Engineer: The target is the DtxR family iron (metal) dependent repressor from Hydrogenispora ethanolica.

Target sequence: MDSTPISPSLEDYLEEILDLKAENGTIRVTDLAEKLQVAKSSVNQAVAKLVDLKLLVHERYGPLELTELGEAKARKVRERHEILKRFFSDILRVDPKTAEKDACSIEHYISPVTMEKLVDYLTGLIQSGPGKGGGTGEKE

Starting minibinder: GSSSLSERTDRIARKYAEAIGKNYGLSEKVVNEFLDFWRRNKKDLTVDEAEDFVDRLAEKYGVNPLAKAKLHILLLILMREMQ

The predicted pose of the binder on its target:
Amino acid sequence: MDSTPISPSLEDYLEEILDLKAENGTIRVTDLAEKLQVAKSSVNQAVAKLVDLKLLVHERYGPLELTELGEAKARKVRERHEILKRFFSDILRVDPKTAEKDACSIEHYISPVTMEKLVDYLTGLIQSGPGKGGGTGEKE
Amino acid sequence: GSSSLSERTDRIARKYAEAIGKNYGLSEKVVNEFLDFWRRNKKDLTVDEAEDFVDRLAEKYGVNPLAKAKLHILLLILMREMQ
């Protein structure tokens, strides 16, 4: 079932690095540790794995830099998050705060095939008229 | 290649944006502005930029909230297709 190339926790790190880069330009281990509320040692372990996977570059004492591949993977995680968030909030009518929390919780674990089926469903839904805003619970 | 993928997303964008426009009574102006935005930005569009655009489009033309949501979801689907 887990067909992703990297672990959910590593996906979290990539997504946060992309966000912090957009906000601050330069990202350090301490910034990431503070944002994720984890120990620096945990961040260093994750960074080492991401460097080994060629998703990140980190010279000693230097900033964290996403590689082209790392950025591509981070963008895919972010897009998956936003699709789930829109589905929960705008289609299922879950309150925005809960929708965000649930999207964050699910985005790393949803299988690619399930995500593709969700995208297919949403594609059909967006072409339907105003009387069709609901989920899969329609009668008849 | 990316140009063949790019052409496919233009066709998808037209099909679904026109359907949304028809279903929600959006003017041709709204649909054309959406399609122009996609054509110009598809290679490097971010999720934040997509949201900003949809927010501005909806504010400018008074787009119904559900139509706005569908245009937003369409952009996300299109961005996924470009990958």

Analyst: The structures and binding effects here, however plausible, are predictions rather than measurements.

Engineer: K70Q/H72F in binder helix 4: good idea or bad idea for binding?

Analyst: Bad idea; predicted binding drops sharply. Q70 still touches target I126 but loses lysine's hydrogen bonds to the backbone of target L125 and S128. F72, like histidine, lies against target R86. The binder shifts, pulling its I73 off target I91 and I126, which may add to the cost.

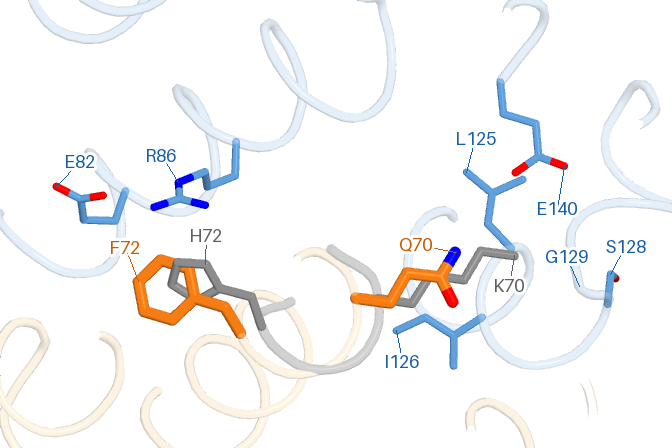
K70Q/H72F near target R86, L125, I126 and S128, with old side chains gray, new ones orange and target residues blue. The close-ups each come from a single predicted structure, whose polar contacts are dashed; the text goes by what most predictions agree on, which may be fewer bonds.

Engineer: Does I20M/K70R strengthen or weaken the complex?

Analyst: It greatly weakens the modelled complex, leaving no reliable placement. Binder I20, in helix 1, and K70 both rested on target I126. Flexible methionine or bulkier arginine may fit poorly there.

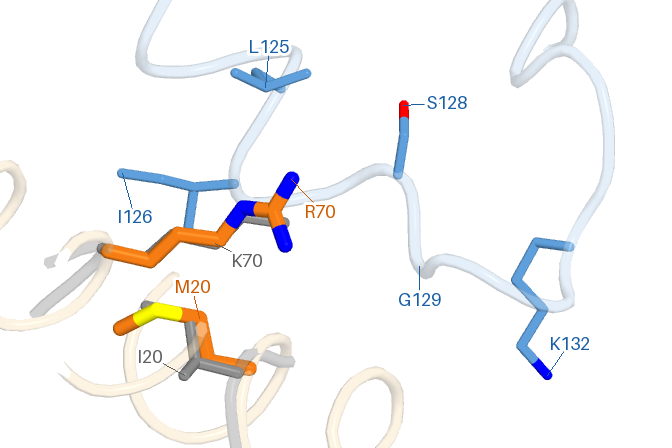
I20M/K70R with target L125, I126 and S128.

Engineer: Does I73V/M79L, in helix 4, hurt binding?

Analyst: Yes, severely in the prediction, and the binder's position becomes uncertain. Its I73 nestled among target R86, I91, L122 and I126, while its M79 touched target E79. Valine may underfill that largely hydrophobic site, though I can't separate the mutations.

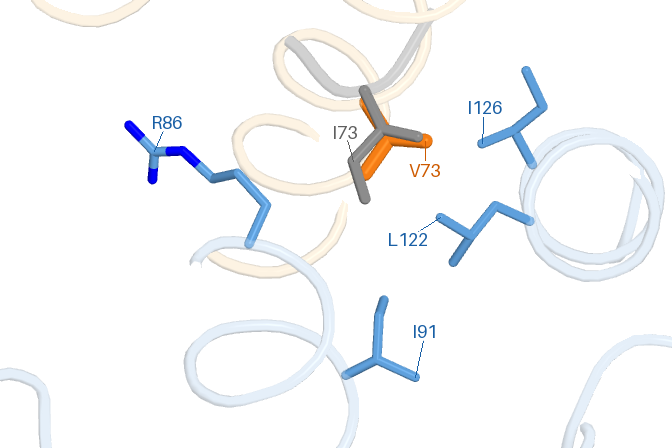
I73V with target R86, I91, L122 and I126.

Engineer: Does N23D/M79N retain less affinity than the starting design?

Analyst: Yes, far less is predicted. Binder N23, in helix 1, hydrogen-bonded to the backbone of target Q127 and S128. Aspartate lacks the amide donor and merely rests against target G129 and P130. Binder N79 only grazes target E79, and binder Q83 loses its hydrogen bond to that glutamate.

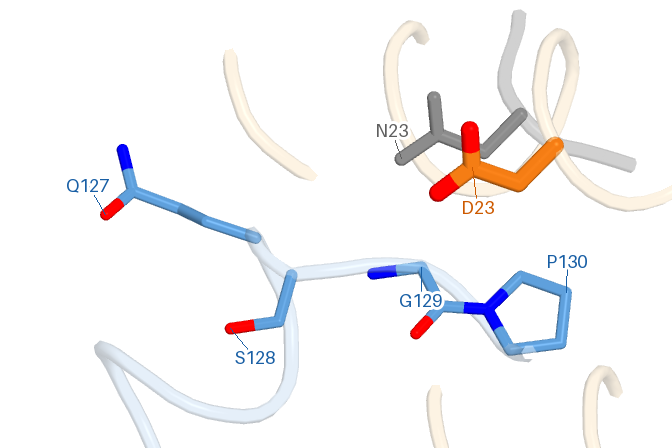
N23D beside target Q127, S128, G129 and P130.

Engineer: My colleague thinks K15H/I77K binds more poorly. Is that true?

Analyst: The prediction agrees: much more poorly, with no dependable binding arrangement. Binder K15, in helix 1, hardly reached target Q127, whereas I77, in helix 4, lay against target V119, L122 and T123. A charge on that mostly nonpolar patch is the likelier problem.

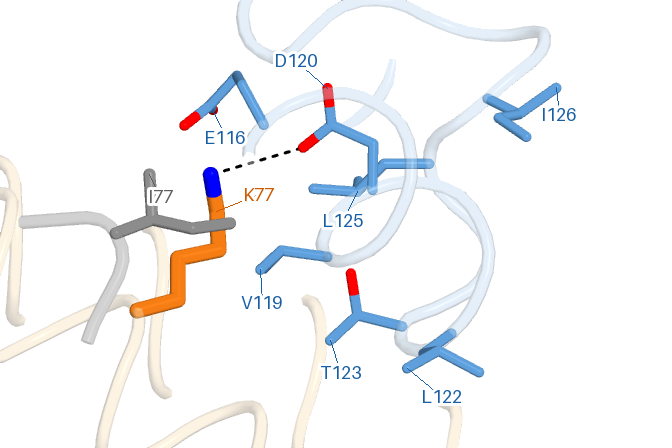
I77K near target V119, L122 and T123.

Engineer: Is K70Y/H72Y a good idea?

Analyst: No, predicted binding falls steeply. Tyrosines replace the lysine that bonded to the target backbone and the histidine beside target R86. With no trustworthy structure, I can't tell which ring is responsible.

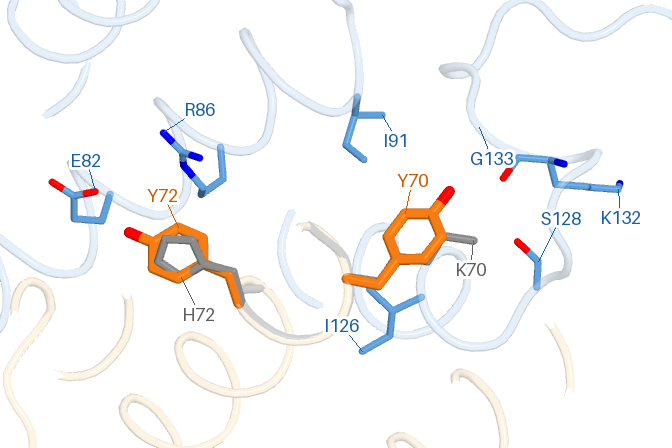
K70Y/H72Y laid onto the earlier design's pose, near target R86, I91 and I126.

Engineer: Does A69S/K70F, in helix 4, strengthen or weaken the complex?

Analyst: It strengthens the modelled complex and becomes the current lead. Serine keeps alanine's contact with target D90 and adds a hydrogen bond. F70 trades lysine's hydrogen bonds for packing against target I91, L125 and I126, a hydrophobic cluster suited to a ring. Binder N23 and Y24 also gain bonds to the backbone of target I126 and L125, respectively. Either mutation could contribute.

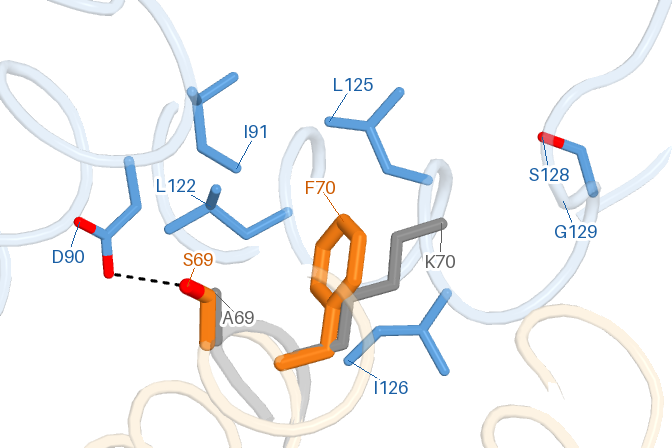
A69S/K70F with target D90, I91, L125 and I126.

Engineer: Does Y16L/L76A hurt binding?

Analyst: Yes, a large loss is predicted. In binder helix 1, L16 touches target T123, I126 and Q127, as tyrosine did. In helix 4, A76 scarcely reaches target E82 and I83, which leucine covered. Binder E51 gains salt bridges to target K85 and R86, but these apparently can't offset the smaller side chains.

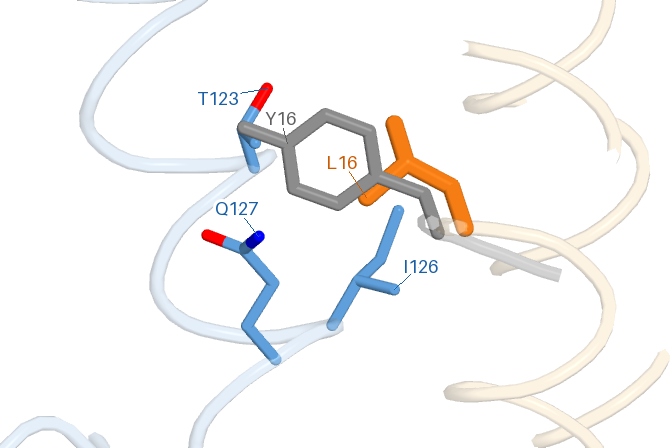
Y16L against target T123, I126 and Q127.

Engineer: Does E51Y/R80Y retain less affinity than the current lead?

Analyst: No, it is predicted to hold more, so it takes over, carrying A69S/K70F along. Binder E51, in helix 3, had no stable contact; tyrosine leans on target E82 and hydrogen-bonds to it. Binder R80, in helix 4, only skimmed the surface; tyrosine settles against target K76, E79, R80, I83 and M115. Its ring plausibly suits those nonpolar groups and the hydrocarbon stems of the charged residues.

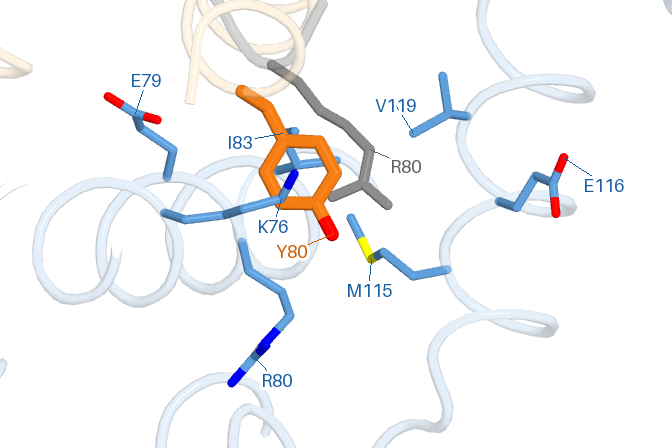
Binder R80Y among target K76, E79, R80, I83 and M115.

Engineer: Is my colleague right that Y24M/L74P binds more poorly?

Analyst: Yes, far more poorly by prediction. Binder Y24, in helix 1, bonded to the backbone of target L125 and touched I126, G129 and P130; methionine keeps only P130. Binder L74 just brushed target I126. Proline makes closer contact but probably distorts helix 4, and binder F70 loses target I91.

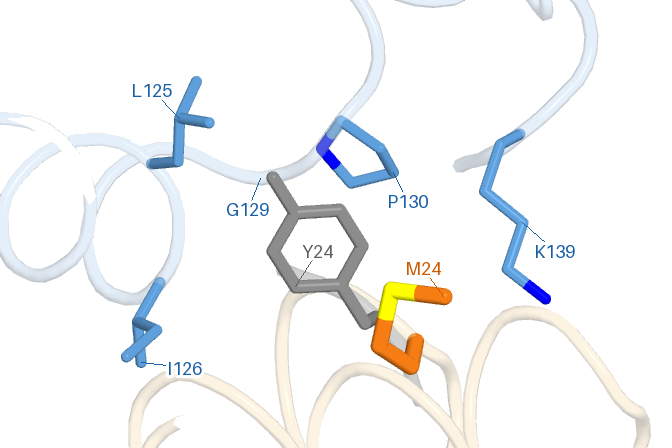
Y24M near target L125, I126, G129 and P130.

Engineer: I73T/Y80F: good idea or bad?

Analyst: Bad; expected affinity plunges. Smaller, polar T73 keeps target L122 but loses R86 and I91. F80, lacking the hydroxyl, gives up target E79 and R80, although its backbone bonds to target K76. Both mutations thin helix 4's packing, so either could matter.

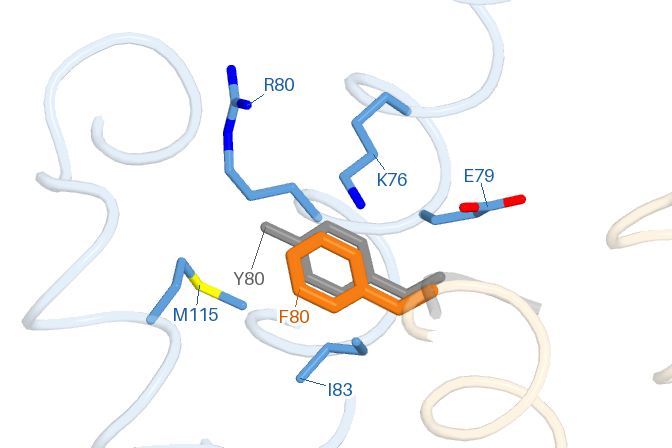
Y80F with target K76, E79, R80, I83 and M115.

Engineer: Does H72K/Q83N strengthen or weaken the complex?

Analyst: Neither, in the prediction, so the lead stays. Binder K72 still touches target R86, despite bringing like charges together. At the binder's C-terminus, shorter N83 keeps glutamine's hydrogen bond to target E79 and its contacts with R75 and K76, and adds target A72. The preserved amide may explain that tolerance.

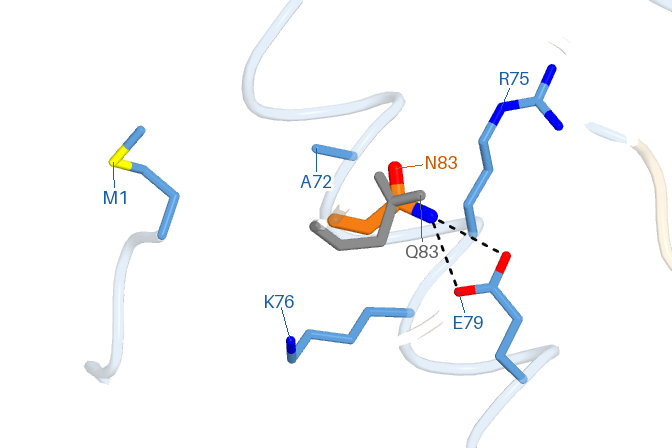
Q83N beside target A72, R75, K76 and E79.

Engineer: Does L45I/I77T hurt binding?

Analyst: Yes, predicted binding declines. Binder loop residue 45 loses its backbone hydrogen bond to target R75. T77 keeps target V119 but exchanges L122 for I83, and its hydroxyl probably suits these nonpolar neighbors less well than isoleucine does.

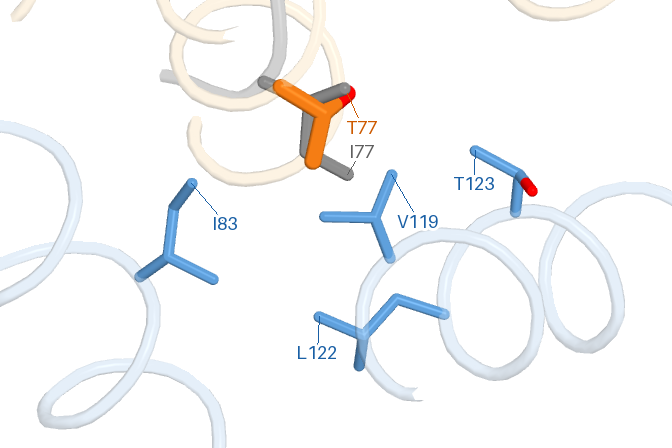
I77T with target I83, V119 and L122.

Engineer: Does L66E/Q83N retain less affinity?

Analyst: No, computed affinity is about the same, and the lead is unchanged. Binder position 66, in helix 4, has no lasting target contact as leucine or glutamate. N83 again preserves the bond to target E79.

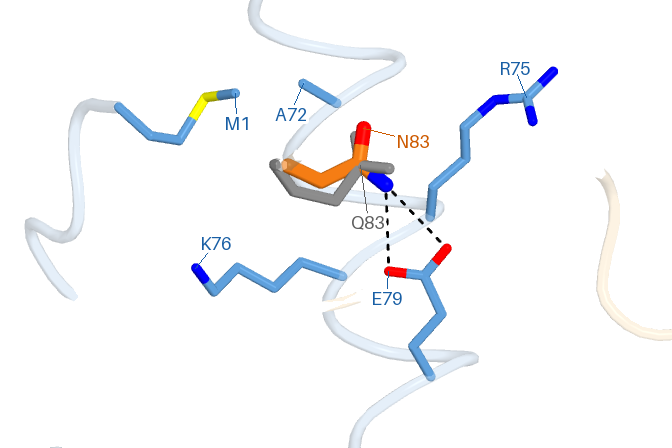
Q83N near target R75, K76 and E79.

Engineer: My colleague suspects V47F/Y80W binds more poorly. True?

Analyst: Yes, according to the prediction. In binder helix 3, F47 adds target E79 to valine's contacts with R78 and E82, while W80 loses target K76. Binder I73 also loses target R86, and binder I77 loses target L122, suggesting that the extra bulk unsettles neighboring packing.

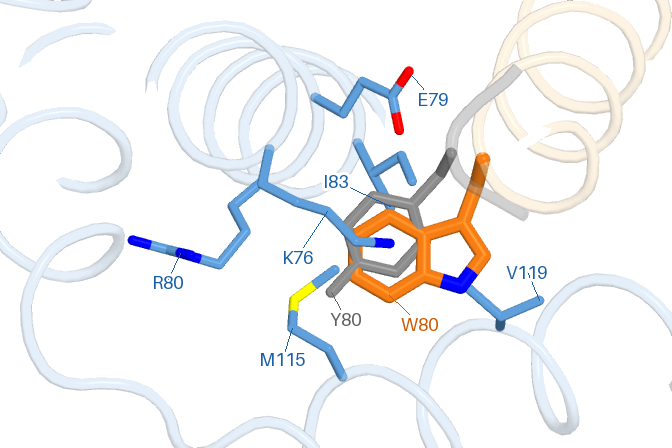
Y80W with target K76, E79, R80, I83 and M115.

Engineer: Is Y51E/Q83N good or bad for binding?

Analyst: Neither, really; predicted binding holds steady and the lead stands. Restoring glutamate removes the hydrogen bond to target E82 and leaves only a glancing contact with target R86. Since Q83N appears neutral in other pairings, I infer that binder Y51 is dispensable and Y80 probably supplied most of their joint gain.

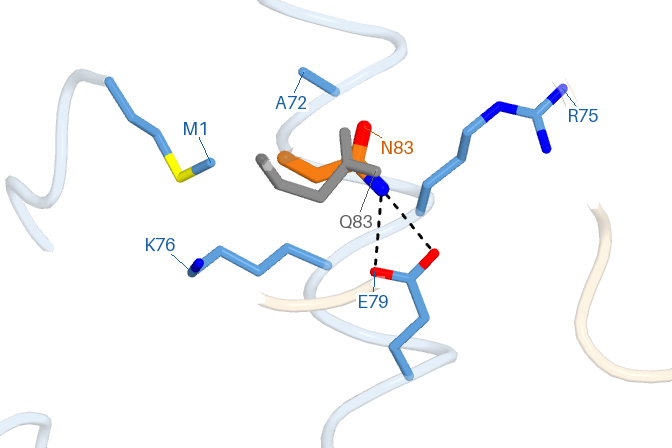
Q83N with target A72, R75, K76 and E79.

Engineer: Does Y16F/Y51F strengthen or weaken the complex?

Analyst: It is predicted to weaken it. Both rings lose their hydroxyls. F51 still touches target E82 without the hydrogen bond, and F16 keeps target T123, I126 and Q127. The tolerance of Y51E casts suspicion on Y16F, but the contacts don't explain why.

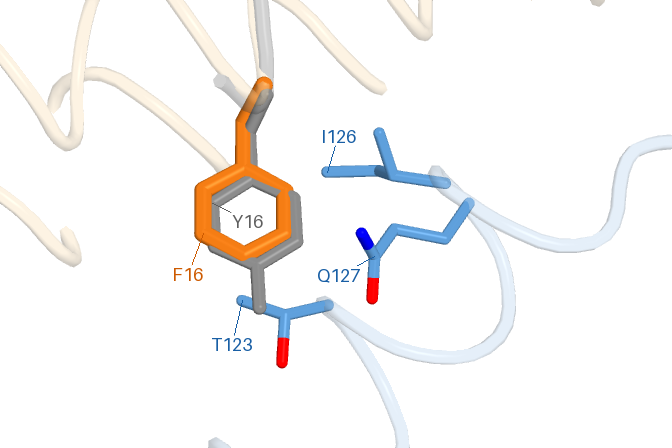
Y16F against target T123, I126 and Q127.

Engineer: Does F70Y/Y80E hurt binding?

Analyst: Yes, the predicted loss is large. Y70 keeps phenylalanine's contacts with target I91, L125 and I126, though it brings a hydroxyl to that hydrophobic cluster. E80 only skims target E79, I83 and V119. Replacing a well-seated ring with an acid near target E79 looks the likelier cause.

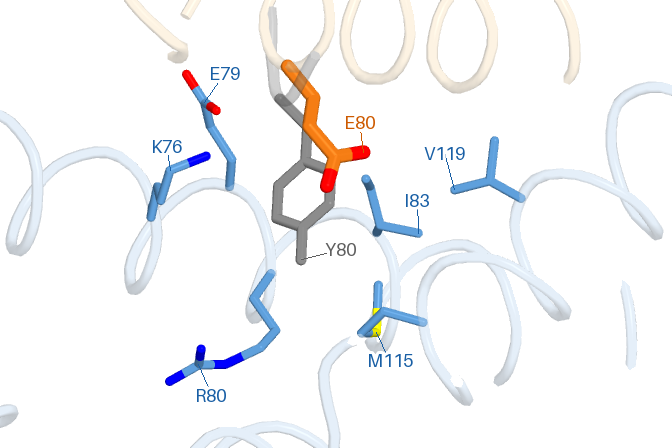
Y80E near target E79, I83 and V119.

Engineer: Which design comes out best overall?

Analyst: E51Y/A69S/K70F/R80Y, with a confidently modelled interface and far better predicted binding than the start.

Its sequence: GSSSLSERTDRIARKYAEAIGKNYGLSEKVVNEFLDFWRRNKKDLTVDEAYDFVDRLAEKYGVNPLAKSFLHILLLILMYEMQ

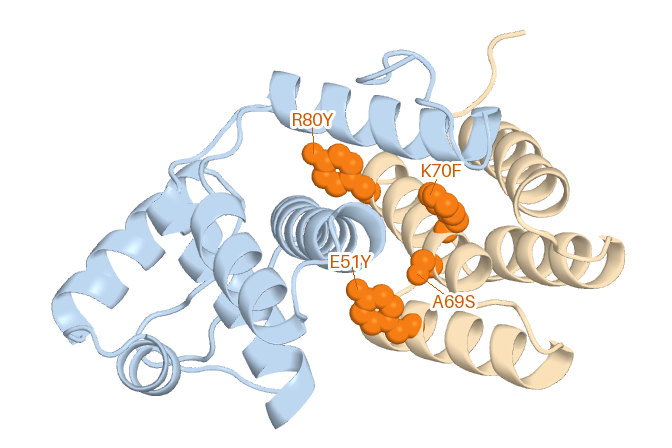
The final complex, with the target pale blue, the binder pale orange and side chains that differ from the start as orange spheres.

Engineer: What does this target want from a binder?

Analyst: The predictions favor a hydrophobic face on binder helix 4: F70 against target I91, L125 and I126, isoleucines at 73 and 77 reaching target L122, L76 on target I83, and Y80 spanning target K76 to I83 and M115. In binder helix 1, they favor Y16 and I20 against target I126, with N23 and Y24 hydrogen-bonding to the nearby target backbone. At the edges, binder S69 offers a hydroxyl to target D90, and either amide at binder 83 reaches target E79. Binder positions 51 and 66 appear more forgiving.

Because the mutations come in pairs, individual roles remain inferences. With that caution, the predictions argue against smaller or polar side chains at binder 73, 76 and 77, an acid at 23, replacing the tyrosines at 16, 24 and 80, and proline within helix 4.